# Swapping residues in a nanobody against ribosomal protein uL13

The target was large ribosomal subunit protein uL13 from Thermoprotei.

Target sequence: MSGKEEAIVIDGTGHIAGRLASVVAKRLLKGDRVVVVNAEKIVITGKPKRVVEKYLKRWVEWKTYYNPELRGPKYPKTPDRLFKRMVRGMLPMEKTIGRDSLKRLTVYVGLPDEYRNAKLVKVEEALFKNELVPYITLGELYKSLTNREVVSNA

Starting nanobody, numbered sequentially: EVQLVESGGGLVQPGGSLRLSCAASGFEFRFHTMYWVRQAPGKGLEWVSEITPSLNTAKYPDSVKGRFTISRDNAKNTLYLQMNSLRPEDTAVYYCAKEGKNFFTNDFDYRGQGTLVTVSS

Modelled complex:
């Protein structure tokens, strides 16, 4: 993409997934390019076991409705794909602006070398601050759904 | 500014027990997988234990499984290692580590001086 000069690089660590996704969606609709790193450290609030059960149920439902002969699950499990799916759900994908907005979003597990020295931004309104509220990281959710370690896409 | 300060090491007889502690600061402890690693004299680093941020899923190599227990207190930013049934081969400097920048590998970010554990008659 020519003229690609000002991506906003957000450190996903400690951000509430739904709130961060909402902010990201709004920035994308304004035309901004957004990069999210450390997606495995984005959190979902709620009791960990209950959150795992909820997402496992979603995975089963996707297999049932869209299945049968496709290899591999269509429902995204990796932290980067799962978060991008959450943002997608907040965009008007039936319109060109929504589809083009999603193309301006890149999500990574971990911190890619090319962003090692980048200024990482935190989104205050999406930070998880309440220490008494239970949570699970997207990395832990992934491991629970697949019983395996998170693989960085950087 | 990441700081990891280990304590609790010492001299103990075979079959004894020790509890190591690690005080963490300078990062968001409750969102990071944490590790204990050790270095025996003249040897390289050996992974000893792992614990995930919120589920507290613990993993151990066969060499310590059943004898060592990792735990964490996210409210106190503190990591622990309970070592039971200690053997002479457990003699090492023990380091607390947070997960490193390379998520594909067990890339350990350790910063402390470690705490020496000596198991000897």
């Amino acid at each position: 993409m020519s003229g690609k000069e000002e991506a906003i690089v957000i450190d996903g660590t400690g951000h509430i997934a739904g709130r961060l996704a909402s902010v990201v969606a709004k920035r994308l609709l304004k035309g901004d390019r957004v990069v999210v790193v450390n997606a495995e450290k984005i959190v979902i609030t709620g009791k960990p076991k209950r959150v795992v059960e909820k997402y496992l149920k979603r995975w089963v439902e996707w297999k049932t409705y869209y299945n049968p002969e496709l290899r591999g699950p269509k429902y995204p499990k990796t932290p980067d794909r799962l978060f991008k799916r959450m943002v997608r759900g907040m965009l008007p994908m039936e319109k060109t602006i929504g589809r083009d907005s999603l193309k301006r979003l890149t999500v990574y597990v971990g911190l890619p070398d090319e962003y090692r020295n980048a200024k990482l931004v935190k989104v205050e309104e999406a930070l998880f601050k309440n220490e008494l509220v239970p949570y699970i990281t997207l990395g832990e959710l992934y491991k629970s759904l697949t019983n395996r370690e998170v693989v960085s896409n950087a | 500014e990441v700081q990891l300060v280990e304590s609790g090491g010492g001299l103990v007889q075979p079959g004894g027990s020790l509890r190591l502690s690690c005080a963490a600061s300078g990062f968001e402890f409750r969102f990071h997988t944490m590790y204990w690693v050790r270095q025996a004299p003249g040897k390289g680093l050996e992974w000893v234990s792992e614990i995930t941020p919120s589920l507290n899923t613990a993993k151990y190599p066969d060499s310590v499984k059943g004898r060592f227990t990792i735990s964490r207190d996210n409210a106190k930013n503190t990591l622990y290692l309970q070592m039971n049934s200690l053997r002479p081969e457990d003699t090492a400097v023990y380091y607390c580590a947070k997960e490193g920048k390379n998520f594909f590998t067990n890339d350990f970010d350790y910063r402390g001086q470690g705490t020496l554990v000596t198991v000897s008659s």

Every structure and outcome here reflects a computed view of the interface, not a laboratory measurement.

## Round 1: T52Y and F103H

With T52Y and F103H in place, predicted binding fell. In CDR2, T52 had hydrogen-bonded to target E140; the tyrosine instead lay against E140 and K143 and bonded to E149. In CDR3, histidine lost the phenylalanine's packing against target E40 and V109. Either loss could have mattered.

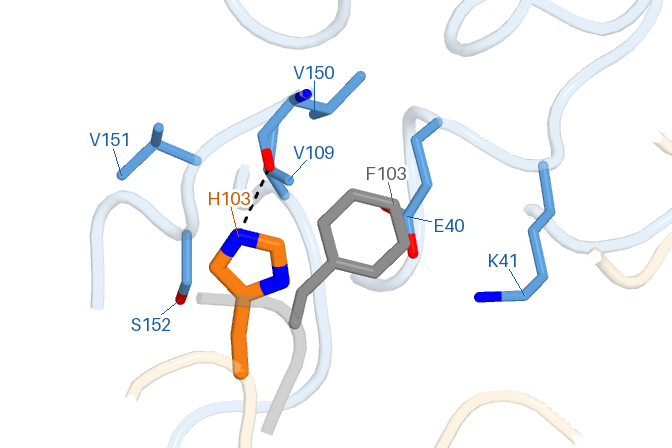
F103H near target E40 and V109, with the old side chain gray, the new one orange and target residues blue. Only one of the repeated predictions is pictured each time, with dashes for its possible hydrogen bonds; some don't hold up in repeat predictions, and the text doesn't count them.

## Round 2: R30I, F31K and E99Y

The binder was altered by R30I, F31K and E99Y, and its predicted grip loosened sharply. The variant could not be placed reliably. In CDR1, R30 had bonded to the backbone of target F128, while F31 nestled among target T13, G14, V43, F128 and Y135, probably a poor home for a charge. CDR3's E99 had formed a salt bridge with target K41.

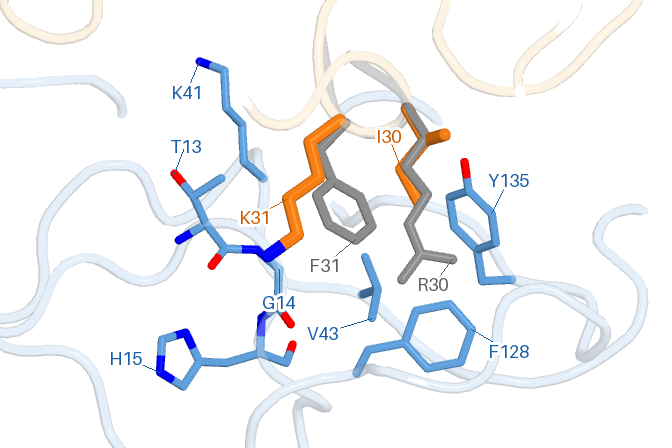
F31K and R30I overlaid on the earlier pose, near target V43, F128 and Y135.

## Round 3: R30E, F31M and F103G

The variant carrying R30E, F31M and F103G showed a large loss in predicted affinity, with no dependable pose. Methionine kept position 31 hydrophobic but lacked the ring, glutamate reversed the charge at 30, and glycine left no side chain for target E40 and V109.

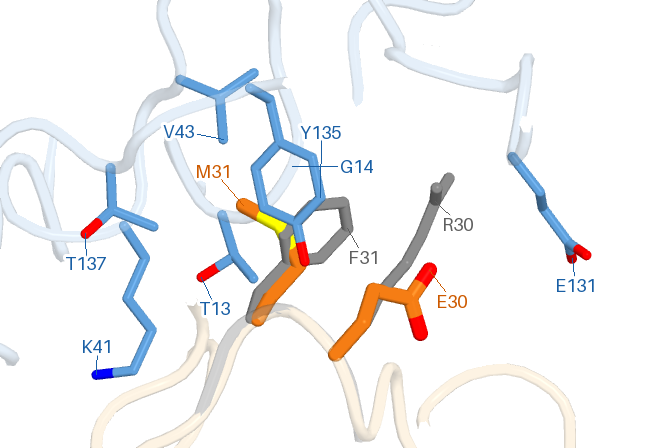
F31M and R30E overlaid on the earlier pose, near target V43, E131 and Y135.

## Round 4: H32Q and P53H

Grafting H32Q and P53H onto the current lead, still the starting design, loosened its modelled grip. H32 in CDR1 had rested against target K41, and P53 in CDR2 against target T137 and E140. Proline's rigidity may have helped shape that loop, but the new arrangement was too uncertain to tell.

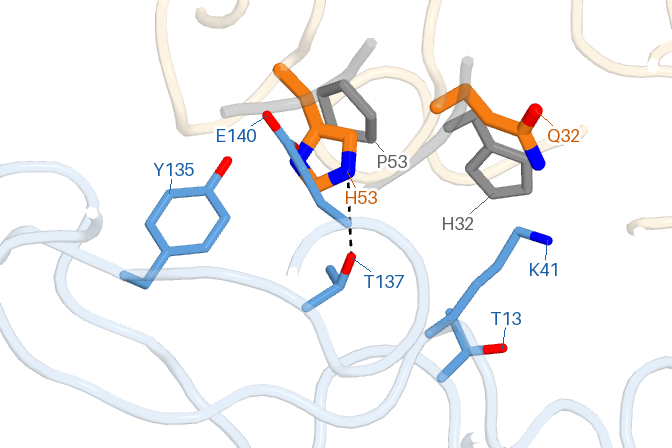
P53H and H32Q near target K41, T137 and E140.

## Round 5: F31T and F104Y

Next came F31T and F104Y, which greatly worsened predicted binding and left the pose unresolved. F104 in CDR3 had no stable contact to lose, so I suspected the threonine, too small to fill the space F31 had occupied.

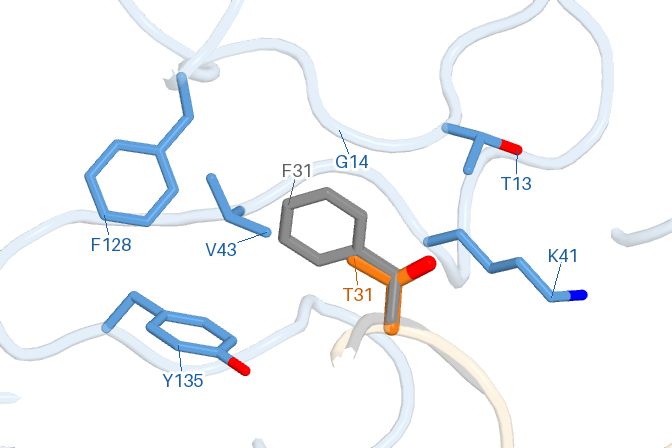
F31T overlaid on the earlier pose, among target T13, V43, F128 and Y135.

## Round 6: F31L, S54T and K101I

With F31L, S54T and K101I in place, computed binding fell steeply, and no clear pose emerged. Besides losing the F31 ring, the binder gained a methyl group at position 54, where serine had bonded to target E140 and the Y135 backbone. Any relief from removing CDR3's K101 charge near target R116 did not compensate.

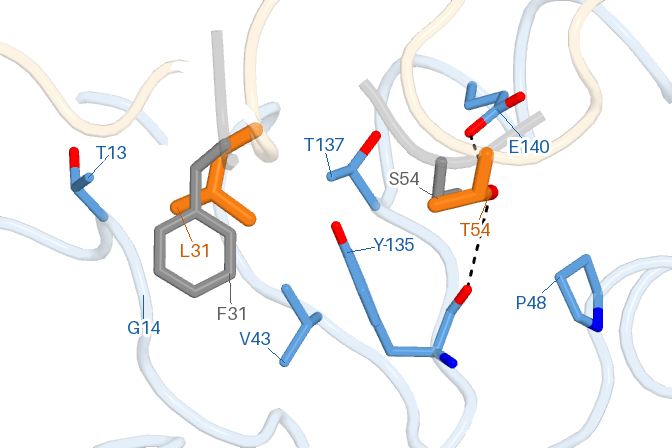
F31L and S54T near target V43, Y135 and E140.

## Round 7: S54Y and K101E

The binder took on S54Y and K101E, and its expected grip weakened greatly. Glutamate should in principle have suited nearby target R116, yet the complex had no trustworthy geometry. Tyrosine was plausibly too bulky for the serine's place between target Y135 and E140.

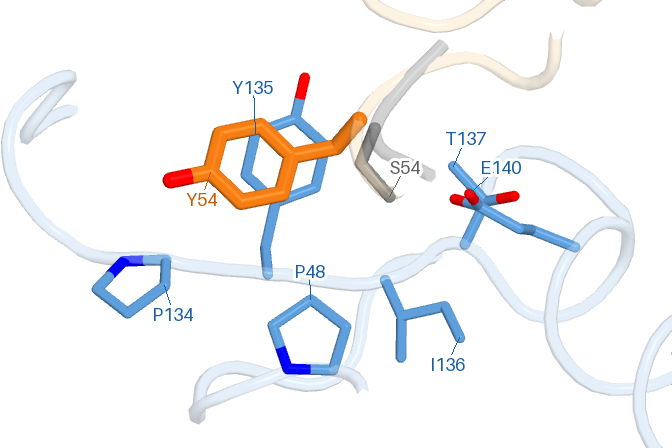
S54Y beside target Y135, I136 and E140.

## Round 8: P53H and S54A

Pairing P53H with S54A brought a large loss in predicted affinity. Alanine removed the hydroxyl that had bonded to the target, and histidine replaced the proline lying against target T137 and E140. The variant's placement was uncertain, but its doing worse than the earlier P53H pair hinted that the hydroxyl mattered.

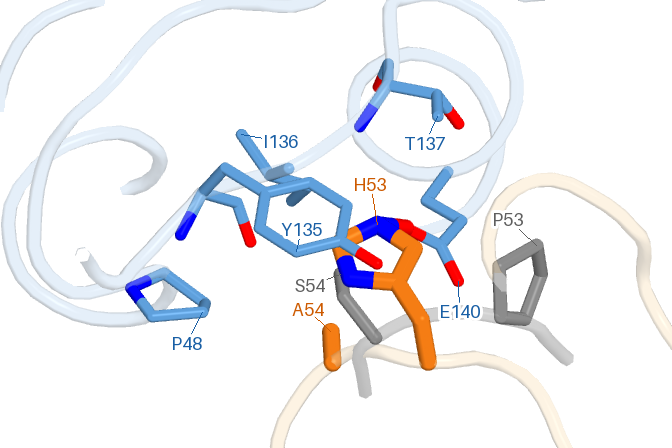
S54A and P53H near target Y135, T137 and E140.

## Round 9: H32N and F104Y

Adding H32N and F104Y to the current lead left its predicted grip about the same. N32 hydrogen-bonded to target K41 where histidine had packed, and Y104 reached target T78, V109 and Y142. The extra contacts brought no clear gain and neither swap was kept, though tolerance of Y104 pointed further to F31T in round 5.

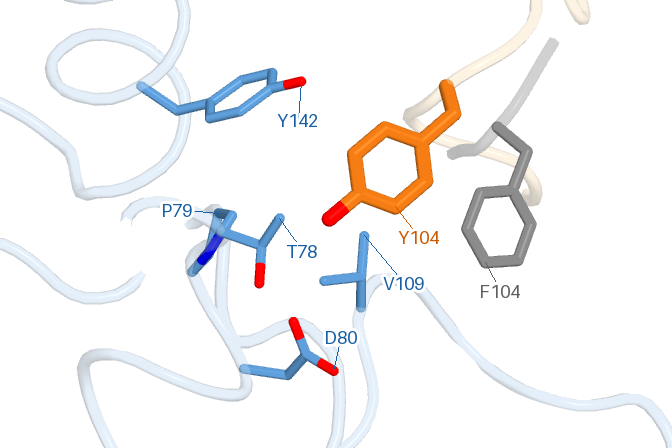
F104Y near target T78, V109 and Y142, with the old binder overlaid on the new pose.

## Round 10: T52S and N56F

Then came T52S and N56F in CDR2, which improved predicted binding. Serine kept the threonine's hydrogen bond and packing with target E140, while position 56 only grazed E140 before and after. The contacts at these positions did not explain the gain. Both swaps passed into the current lead.

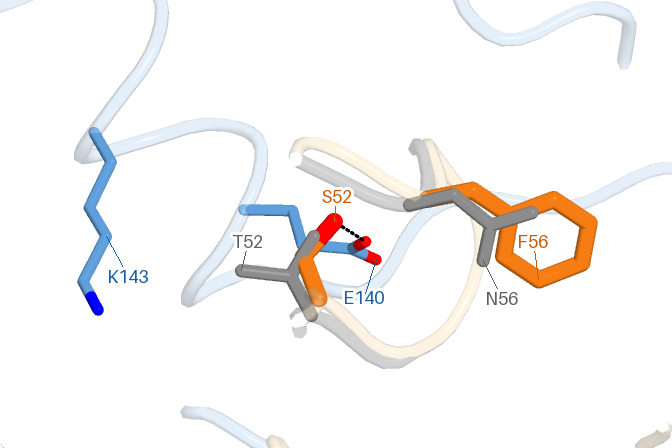
T52S and N56F near target E140 and K143.

## Round 11: H32D and T33K

With H32D and T33K in CDR1, predicted binding rose. D32 formed a salt bridge with target K41, and K33 formed another with target E149, where threonine had made no lasting contact. The pose shifted, bringing binder E50 near the like-charged E149 and moving binder F103 off target G139, Y142 and K143 and onto G110. The new charge pairs presumably outweighed those costs, and both swaps were carried forward.

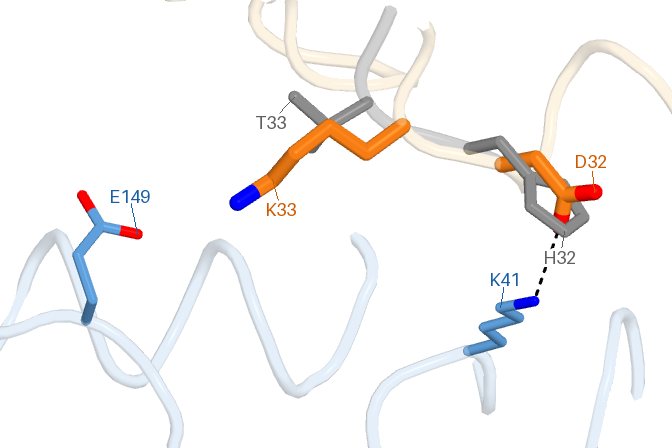
H32D and T33K with target K41 and E149.

## Round 12: S52T and K101D

The binder was changed by S52T and K101D, and its modelled grip slackened severely, leaving no reliable pose. The contacts offered little explanation: K101 had no steady partner in the current lead, and threonine at 52 had bonded to target E140 in the starting design, just as serine did.

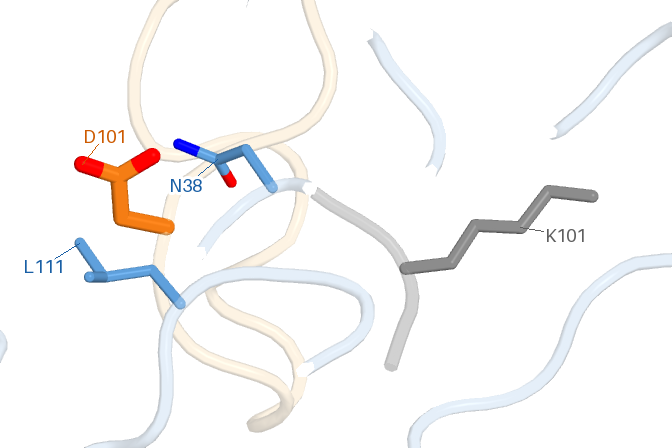
K101D overlaid on the earlier pose, near target N38 and L111.

## Round 13: F31E, L55H and F103I

The combination of F31E, L55H and F103I lost much predicted affinity and could not be positioned with confidence. It altered three hydrophobic contacts: F31 in its pocket, CDR2's L55 against target P48, I136 and E140, and F103 against target V109, G110 and S152. Burying a carboxylate at 31 was probably costly.

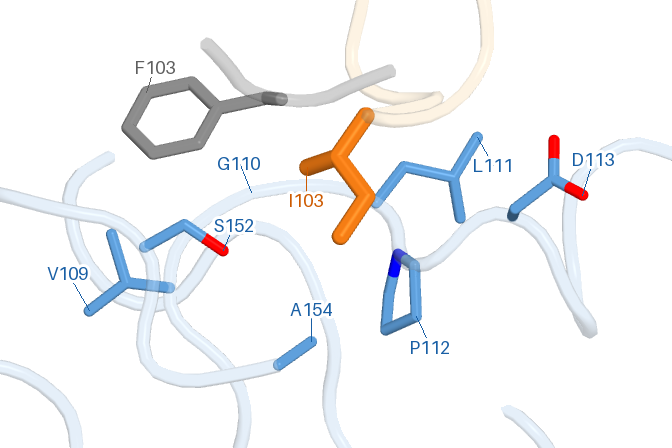
F103I overlaid on the earlier pose, near target V109, G110 and S152.

## Round 14: S54N and L55W

Grafting S54N and L55W onto the current lead greatly loosened its predicted grip. N54 touched target P48 and Y135 without any of the serine's hydrogen bonds, and W55 found no stable contact. As the binder shifted, its K33 paired with target E140, but its S52 lost that partner and its K59 lost a salt bridge to target E149. The larger side chains seemed to have unseated CDR2.

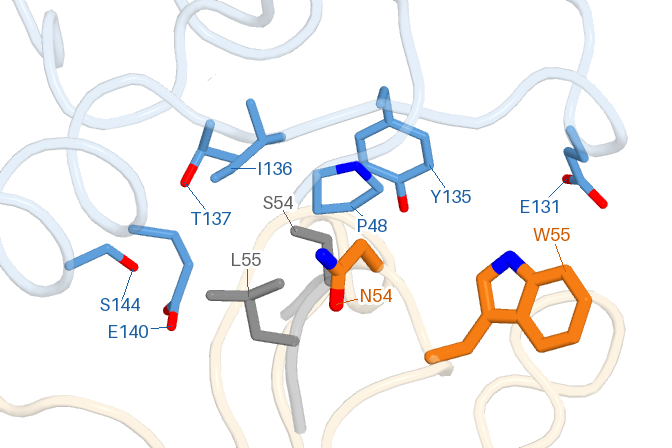
S54N and L55W near target P48, Y135 and E140.

## Round 15: F31T and S54L

Next were F31T and S54L, which made computed binding far worse and left the orientation undetermined. Both likely mismatched their surroundings, putting a small polar group where a ring had met target F128 and Y135, and a hydrocarbon where a hydroxyl had met target E140.

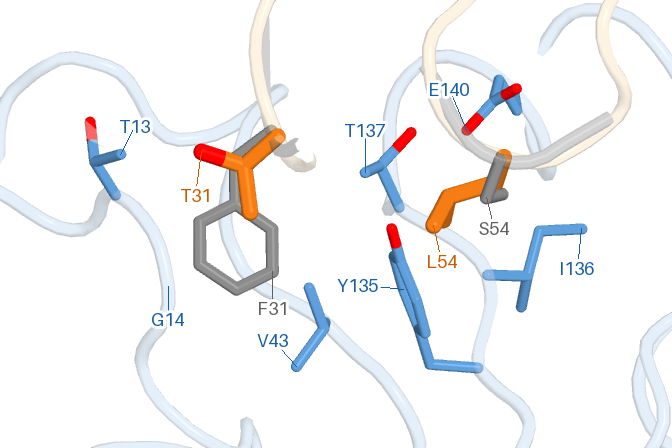
F31T and S54L overlaid on the earlier pose, near target V43, Y135 and E140.

## Round 16: F103Y and F104H

With F103Y and F104H in place, predicted binding stayed roughly level. Y103 gave up packing against target V109, G110 and S152 and merely brushed V151, while H104 lost glancing contacts with target S152 and A154. This part of CDR3 apparently contributed little in that pose. Neither swap was kept.

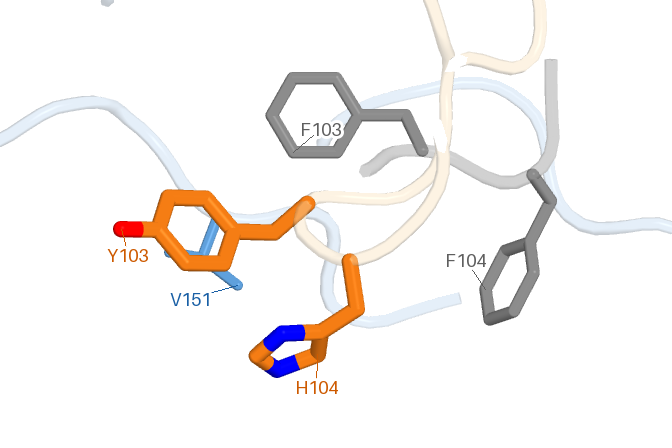
F103Y and F104H near target V151, with the old binder overlaid on the new pose.

## Round 17: D32H, L55P and F104Y

The binder received D32H, L55P and F104Y, and its predicted grip tightened greatly. H32 traded the salt bridge with target K41 for packing, P55 gave up the leucine's contacts and only skimmed target E140, and Y104 settled against target V109 and Y142.

The pose shifted, and binder P53 gained a backbone hydrogen bond to target Y135 as binder S54 lost its bond there. Target E149 lost both its bridge to binder K33 and its unfavorable closeness to binder E50. Proline may have reshaped CDR2 while tyrosine anchored CDR3, but no swap was isolated. All three were kept.

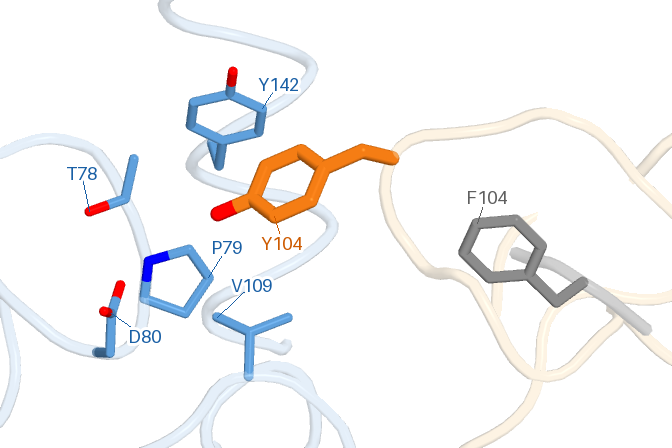
F104Y near target V109 and Y142, with the old binder overlaid on the new pose.

## The resulting design

The round 17 variant was the best overall, with a confidently modelled interface and far better predicted binding than the start. It carried T33K, T52S, L55P, N56F and F104Y.

Final sequence: EVQLVESGGGLVQPGGSLRLSCAASGFEFRFHKMYWVRQAPGKGLEWVSEISPSPFTAKYPDSVKGRFTISRDNAKNTLYLQMNSLRPEDTAVYYCAKEGKNFYTNDFDYRGQGTLVTVSS

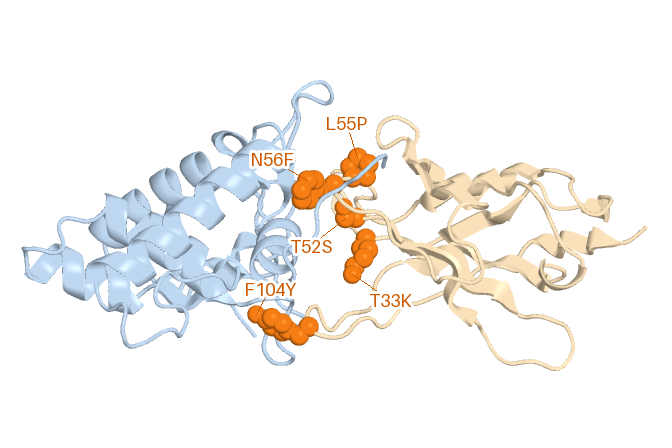
The whole final complex, target pale blue and binder pale orange, with side chains that differ from the start as orange spheres.

## What this target wants

The predictions favored phenylalanine at binder position 31, seated among target T13, G14, V43, F128 and Y135, with binder R30 bonding alongside. Target K41 accepted histidine, asparagine or aspartate at binder position 32 and paired with binder E99.

In CDR2 they favored small hydroxyl side chains at 52 and 54, bonded to target E140 on either side of binder P53. In the final pose, with proline at 55, binder F56 covered target P48, K49, V52 and V151. Aromatic residues at 103 and 104 lay against target V109 and Y142, though their value seemed to depend on the pose.

The predictions argued most against replacing binder F31 or S54. Every such variant fared far worse, as did those replacing K101, although always alongside other swaps. Perfect charge pairing appeared less important, since the best design left binder E28 near target D11 and binder K33 near target K143.